The target is an endonuclease from Candidatus Falkowbacteria: MTERQNLGQRGEMLAKKYLQKNNYKIIATNYRIKRQEIDIIAKYKAKIIFVEVKTRVISVASQEENPLTARQTNNLKLAALSYCHENKISLETVQLDLIIILADTKKNLAELKHYRDIF

The starting binder is an antibody Fv, with its heavy and light chains each numbered sequentially: VH: QVQLQESGGGLVQPRGSLKLSCAASGFTFSDSAMNWVRQAPGKGLEWVARIRSKFLLYATYYADSVRDRFTISRDDSQSMLYLQMNNLKTEDTGIYYCVRFPVIGGPEYWGQGTTLTVSS VL: DIQLTQSPSSLAVSAGEKVTMNCKSSQNLGPGKVQNNNLAWYRQKPGQSPKLLIYWASKRYSGVPDRFTGSGSGTDFTLTISSVQAEDLAVYYCKQSDSLSTFGGGTKLEIK

The predicted pose of the binder on its target:
Amino acid sequence: MTERQNLGQRGEMLAKKYLQKNNYKIIATNYRIKRQEIDIIAKYKAKIIFVEVKTRVISVASQEENPLTARQTNNLKLAALSYCHENKISLETVQLDLIIILADTKKNLAELKHYRDIF
Amino acid sequence: QVQLQESGGGLVQPRGSLKLSCAASGFTFSDSAMNWVRQAPGKGLEWVARIRSKFLLYATYYADSVRDRFTISRDDSQSMLYLQMNNLKTEDTGIYYCVRFPVIGGPEYWGQGTTLTVSS
Amino acid sequence: DIQLTQSPSSLAVSAGEKVTMNCKSSQNLGPGKVQNNNLAWYRQKPGQSPKLLIYWASKRYSGVPDRFTGSGSGTDFTLTISSVQAEDLAVYYCKQSDSLSTFGGGTKLEIK
Repeated sequence: MTERQNLGQRGEMLAKKYLQKNNYKIIATNYRIKRQEIDIIAKYKAKIIFVEVKTRVISVASQEENPLTARQTNNLKLAALSYCHENKISLETVQLDLIIILADTKKNLAELKHYRDIF
Repeated sequence: QVQLQESGGGLVQPRGSLKLSCAASGFTFSDSAMNWVRQAPGKGLEWVARIRSKFLLYATYYADSVRDRFTISRDDSQSMLYLQMNNLKTEDTGIYYCVRFPVIGGPEYWGQGTTLTVSS
Repeated sequence: DIQLTQSPSSLAVSAGEKVTMNCKSSQNLGPGKVQNNNLAWYRQKPGQSPKLLIYWASKRYSGVPDRFTGSGSGTDFTLTISSVQAEDLAVYYCKQSDSLSTFGGGTKLEIK
């Protein structure tokens, strides 16, 4: 397992714990659908929340405008639509979120930023 | 160069109707949720309506003050945003802005606004 | 609906002075440990469209001078102008995007 894969898995665990502490009900993690993966699926205030988690080493991350590429954005949208279709979920109750984990590996610290309803 | 240009404002009597337009250019309009925000004379800003992209089936949202009277819509092929306003009230008087709010640290765009006056 | 209450409704200061204005939300705008609440600050100069200053409670929008600082989390947020300049004559609005969008009533800043 690569160092990047290890950081990503730790970031996803931190995001899951954060969501649980904040009254999100976790439905699934690392859910696979049509060659796509949704990092976290949760319920919050009668909404189904699809969460993408990105872990980054802290350097100039505070100046970053959009941590998702157009391809990554489209893949997340497609995965969410497929999940809703298969589970008979109305898109009106759906929300797509982004969680950024900013890791300071030298200080062994992490910061979490939660961007809600990014689409 | 990004531009949002509103049009269609004017003087309308109470209970009348009017349709506002907003022409967008310089960004990928079809990927963006779009909004209307208004401002009554001498008053603060009020969000009016939002319409999501095609990927979210053009889902629409309205402020309580305009629900069932106003309809937001869009034409992605022409990069146009619309606001159909029915059963107008004097309280609807103001400047109406076409707005793209940022999603993830991206740029925010406001039009210059178009003025609606509802007066007998 | 989330209500935002701004205070003071107006104030007047001399150029070079420090100004602080407040925005209070009727509901928590995100969990308490999150550093980027969905709260923004806008400046509207006379006769102009609003301009974004601060987003995610504390992040300056591109091109905004560093004299503008946003802070706070949860329900209580502040905008600070460290040294007011003549072009800062404006009305300042906060906006939440946690549930749809809601603007505060504004704080009018005048320069003596």

Every structure and binding outcome described here is a computational prediction, not a measurement.

## Candidate 1: light G30P and P31V

With light G30P and P31V together in CDR-L1, computed binding goes down against the starting design, which serves as the reference until a candidate beats it. In the reference, light G30 grazes target R116, and light P31 rests against target Y18 and N22. The candidate has no reliable predicted pose, so its contacts cannot be read. Proline restricts the backbone where glycine leaves it free, so the pair may reshape the loop, but neither swap can be blamed alone.

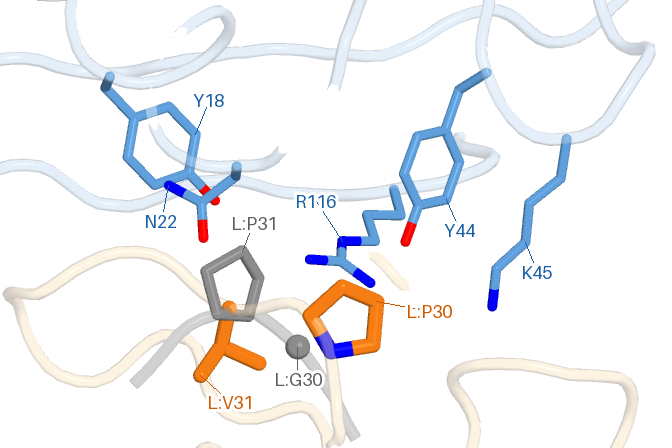
Light G30P and P31V, with old side chains in gray, new ones in orange, and target Y18, N22, Y44, K45 and R116 in blue. Each close-up shows one of several predicted models, with close polar atoms joined by dashes; a bond that most other predictions lack is treated as absent in the text.

## Candidate 2: light G30K

Light G30K is a single swap, and computed binding goes down. The glycine makes only a glancing contact with target R116, and the lysine version cannot be placed with confidence. A positive charge near that arginine may be unwelcome, or the loop may need glycine's flexibility, which would also fit the proline result.

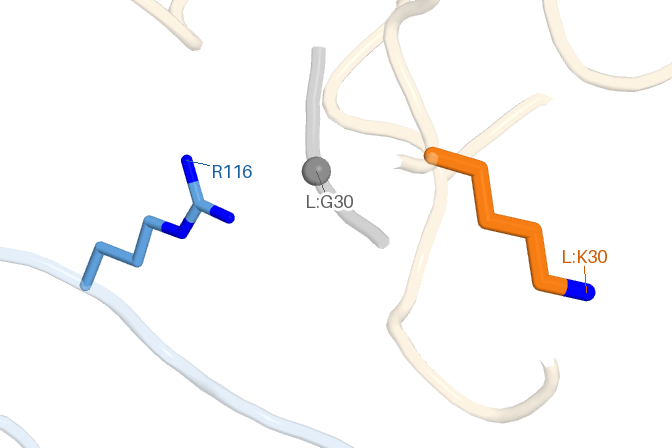
Light G30K beside target R116.

## Candidate 3: heavy R52S

Computed binding falls when CDR-H2 takes the swap heavy R52S. The arginine forms a salt bridge with target D117 and a hydrogen bond to the backbone of target F119. Serine is uncharged and probably too short to reach either partner, a likely reason that no dependable pose emerges.

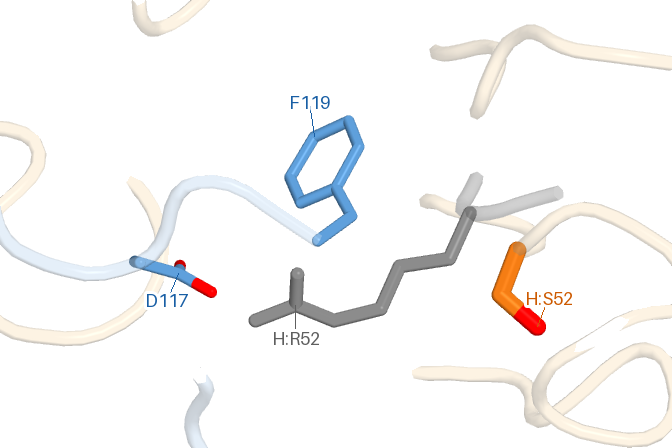
Heavy R52S with target D117 and F119.

## Candidate 4: heavy F55Y

Heavy F55Y adds a hydroxyl to a CDR-H2 ring, and computed binding stays about level. Phenylalanine lies against target K77 and L81, whereas tyrosine meets target N74, K77 and L78.

Elsewhere, heavy L57 picks up target L81, light V34 makes a backbone-to-backbone hydrogen bond with target H114, and light Q35 hydrogen-bonds to target Y18. In exchange, heavy V103 leaves target I118, light P31 leaves target N22, and light N36 loses its bond to the target H114 backbone. Gains and losses appear to cancel, and the reference keeps phenylalanine.

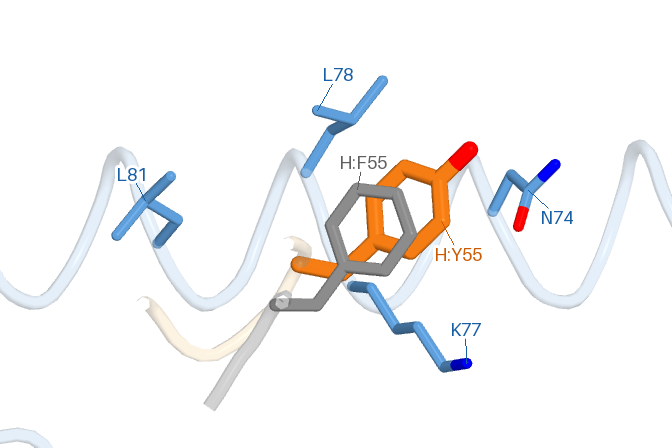
Heavy F55Y among target N74, K77, L78 and L81.

## Candidate 5: light V34H and W56I

Pairing light V34H in CDR-L1 with light W56I in CDR-L2 sends computed binding down. Both original residues lean on target tyrosines, the valine on Y18 and the tryptophan on Y115, and the candidate's placement is uncertain. Histidine is more polar than valine, and isoleucine lacks tryptophan's broad face, so either could weaken packing against a ring.

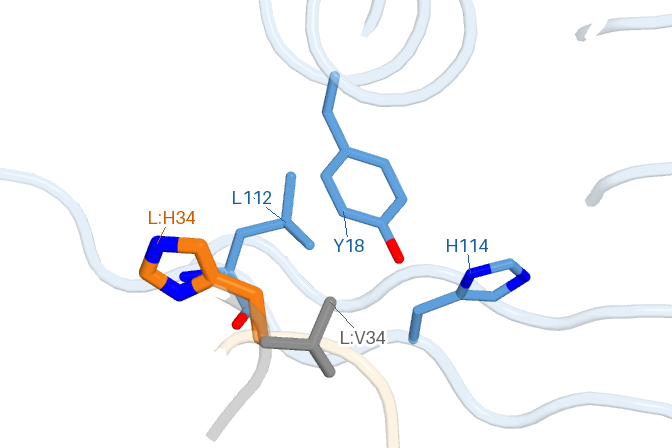
Light V34H with target Y18, L112 and H114.

## Candidate 6: light N36K

After light N36K in CDR-L1, computed binding goes down. Asparagine sits against K113 and H114 on a target strand and hydrogen-bonds to the backbone of the latter. No trustworthy pose is found with lysine, which may be too long for that spot and would bring its charge close to target K113.

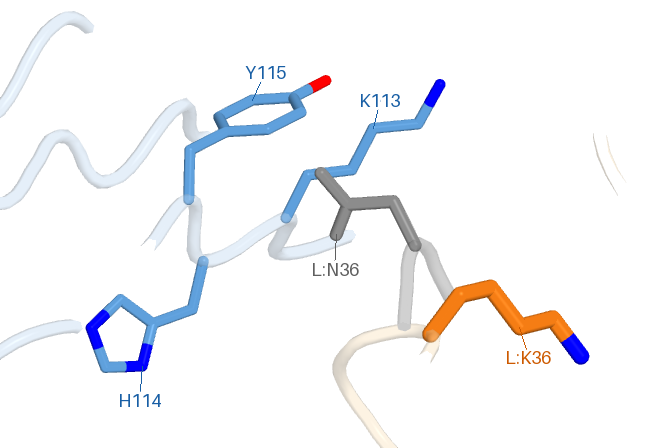
Light N36K alongside target K113, H114 and Y115.

## Candidate 7: heavy L56D and G106K

This candidate combines heavy L56D in CDR-H2 with heavy G106K in CDR-H3, and computed binding drops. The leucine presses against target F119, while the glycine has no lasting target contact. The prediction does not settle on a pose for the pair. Aspartate is a plausible mismatch for a nonpolar ring, though lysine could also disturb the shape of CDR-H3.

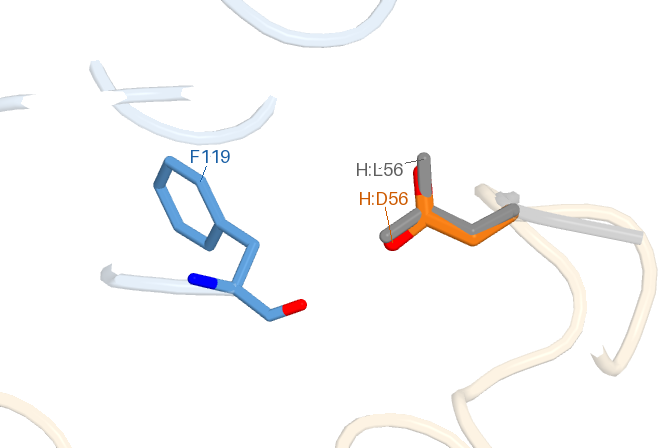
Heavy L56D near target F119, with the candidate laid onto the reference's pose.

## Candidate 8: light P31M

Light P31M leaves computed binding essentially unchanged. Methionine keeps proline's contact with target Y18 and trades target N22 for K21, while light V34 loses its own contact with that tyrosine. A flexible nonpolar side chain seems acceptable along this target helix, but it brings no clear benefit and is not carried forward.

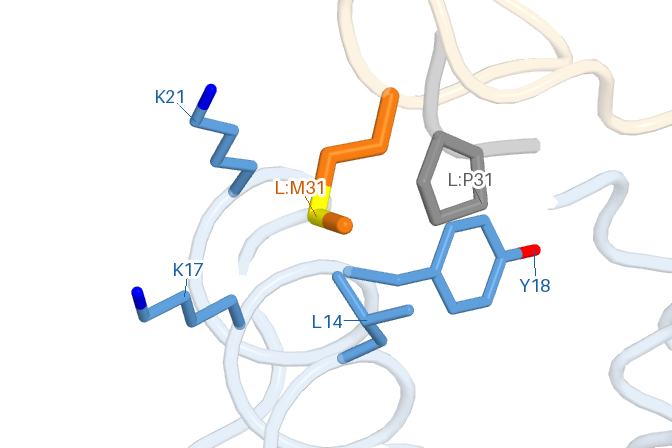
Light P31M with target L14, K17, Y18 and K21, the reference binder laid onto the new pose.

## Candidate 9: light P31L and N38L

Computed binding goes down with light P31L and N38L, both in CDR-L1. In the reference, the proline touches target Y18 and N22 and the asparagine just reaches target R116; the candidate yields no convincing pose. Since light position 31 tolerates methionine, losing the polar asparagine may be the problem. Branched leucine could also fit worse than methionine, so the cause stays open.

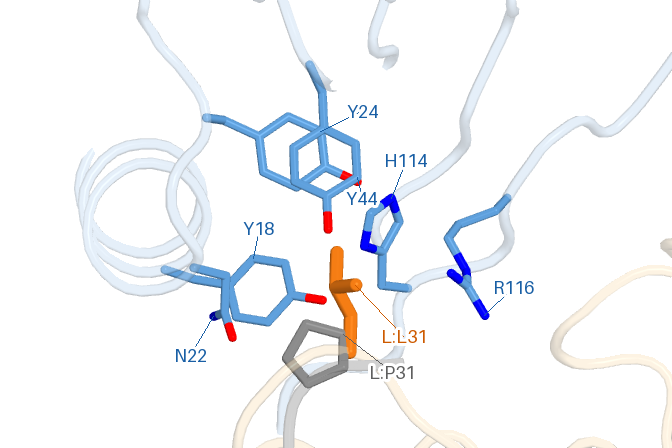
Light P31L with target Y18, N22, Y24, Y44, H114 and R116.

## Candidate 10: heavy L56F and V103G

With heavy L56F in CDR-H2 and heavy V103G in CDR-H3, computed binding goes up. Where leucine reaches only target F119, phenylalanine spreads over target V94, L96 and F119. Glycine retains just a trace of valine's contact with target I118. Heavy R52 also gains a hydrogen bond to the target V94 backbone, and light N36 loses its bond to target H114.

Fuller coverage of a nonpolar patch is a reasonable explanation, but glycine may also help CDR-H3 settle, and the two effects are not separated. Both swaps enter the new reference.

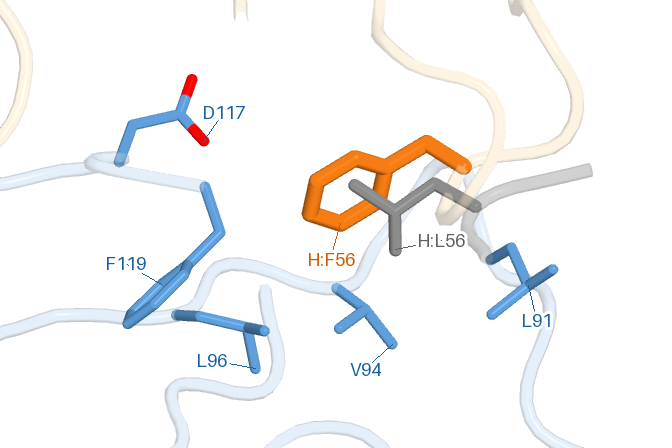
Heavy L56F among target L91, V94, L96, D117 and F119.

## Candidate 11: heavy I104T

Heavy I104T in CDR-H3 takes computed binding sharply down. The reference's isoleucine nestles against target I118, and with threonine the binder can no longer be placed reliably. Both side chains branch close to the backbone, but threonine is smaller and carries a hydroxyl, which suggests that this position depends on nonpolar bulk.

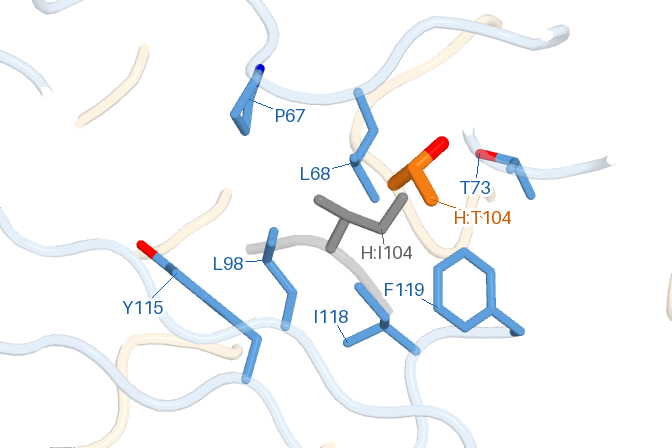
Heavy I104T with target P67, L68, T73, L98, Y115, I118 and F119.

## Candidate 12: heavy A33N

When CDR-H1 takes heavy A33N, computed binding rises. Alanine has no consistent target contact, and asparagine only brushes target F119, which hardly explains the gain. The effect may be indirect: heavy R52 now bonds to the backbone of target F119 instead of V94, heavy I104 adds target Y115, and light N36 gains contact with target K113. This candidate becomes the reference.

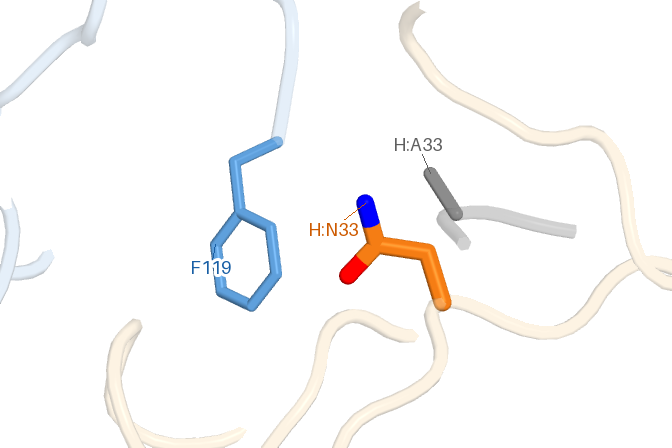
Heavy A33N next to target F119.

## Candidate 13: heavy F56R

Heavy F56R replaces the ring introduced in candidate 10, and computed binding goes up. Phenylalanine covers target V94, L96 and F119. Arginine still lies against target F119 and donates hydrogen bonds to the target backbone at L91, V94 and F119. Neighboring heavy F55 extends onto target L96 and F119, and heavy I104 also reaches target F119, while heavy L57 lets go of target L91.

Arginine's long stem can pack while its charged tip engages backbone oxygens, so it seems to add polar bonds while its neighbors cover the nonpolar patch. An oxygen-rich site would also fit the decline with aspartate in candidate 7. The swap joins the reference.

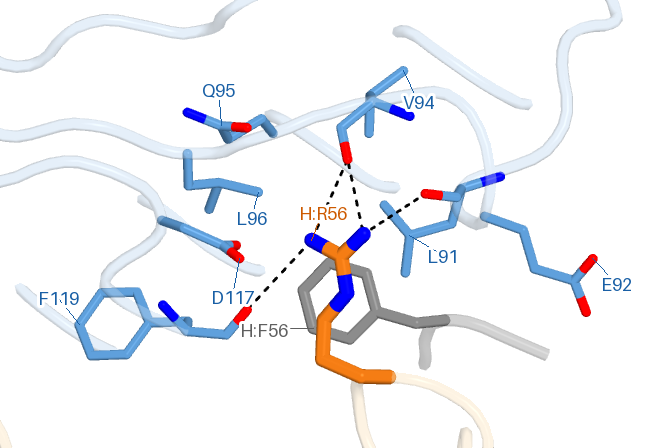
Heavy F56R with target L91, E92, V94, Q95, L96, D117 and F119.

## Candidate 14: heavy I104R and light Y61K

Heavy I104R comes with light Y61K in CDR-L2, and computed binding goes far down. Isoleucine sits among target P67, L68, Y115, I118 and F119. Arginine keeps only the packing against target F119, and hydrogen-bonds to target T73 and the target L68 backbone. Light position 61 makes no stable target contact with either side chain.

The binder also shifts. Heavy D31 meets target F119, light W56 meets target K113, and light K59 forms a salt bridge with target E111. Light N36 loses target K113 and the bond to the target H114 backbone that it has in the current reference. Lost nonpolar packing at heavy 104 is the likeliest cause, in line with the threonine result, although the light swap may contribute. Neither is kept.

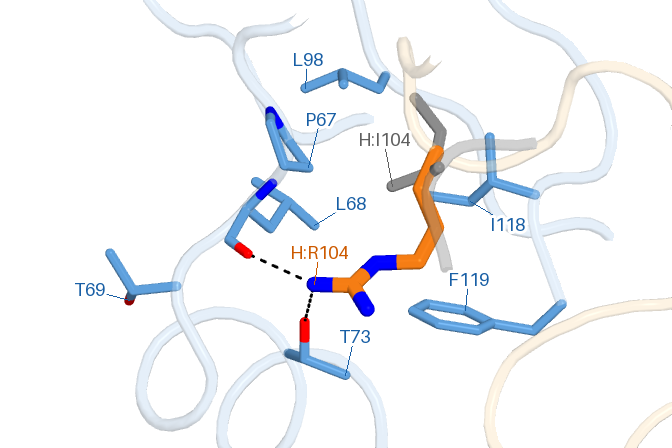
Heavy I104R with target P67, L68, T69, T73, L98, I118 and F119.

## The resulting design

Candidate 13 is the best overall, with computed binding far above the start. It carries heavy A33N, L56R and V103G, and its light chain is unchanged.

Its sequence is: VH: QVQLQESGGGLVQPRGSLKLSCAASGFTFSDSNMNWVRQAPGKGLEWVARIRSKFRLYATYYADSVRDRFTISRDDSQSMLYLQMNNLKTEDTGIYYCVRFPGIGGPEYWGQGTTLTVSS VL: DIQLTQSPSSLAVSAGEKVTMNCKSSQNLGPGKVQNNNLAWYRQKPGQSPKLLIYWASKRYSGVPDRFTGSGSGTDFTLTISSVQAEDLAVYYCKQSDSLSTFGGGTKLEIK

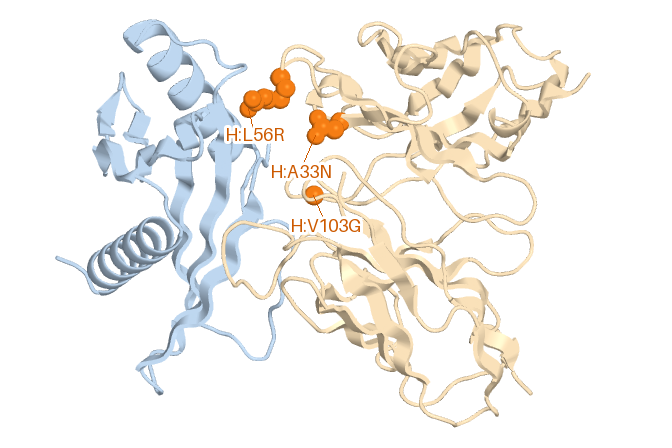
The whole final complex, with the target in pale blue, the binder in pale orange, and side chains that differ from the start as orange spheres.

## What this target wants from a binder

The predictions favor a binder that gathers around the end of the target chain, from K113 to F119. On the heavy chain, they favor arginine at 52 to pair with target D117, and arginine at 56 to bond to the target backbone at L91, V94 and F119. Heavy 55 suits an aromatic ring near target K77, and heavy 104 suits a nonpolar isoleucine among target P67, L68, Y115, I118 and F119. Asparagine is preferred to alanine at heavy 33, while glycine at heavy 103 is supported only as part of a pair.

On the light chain, the favored design keeps N36 against target K113 and H114, W56 on target Y115 and V34 on target Y18. Light D98 pairs with target R116, though no swap tests it. Light 31 accepts proline or methionine, and the proline ends up against target Y24, Y44 and R116.

The predictions argue against trimming heavy R52 to serine, against lysine at light 30 or 36 near the target's positive residues, and most strongly against a polar or charged side chain at heavy 104.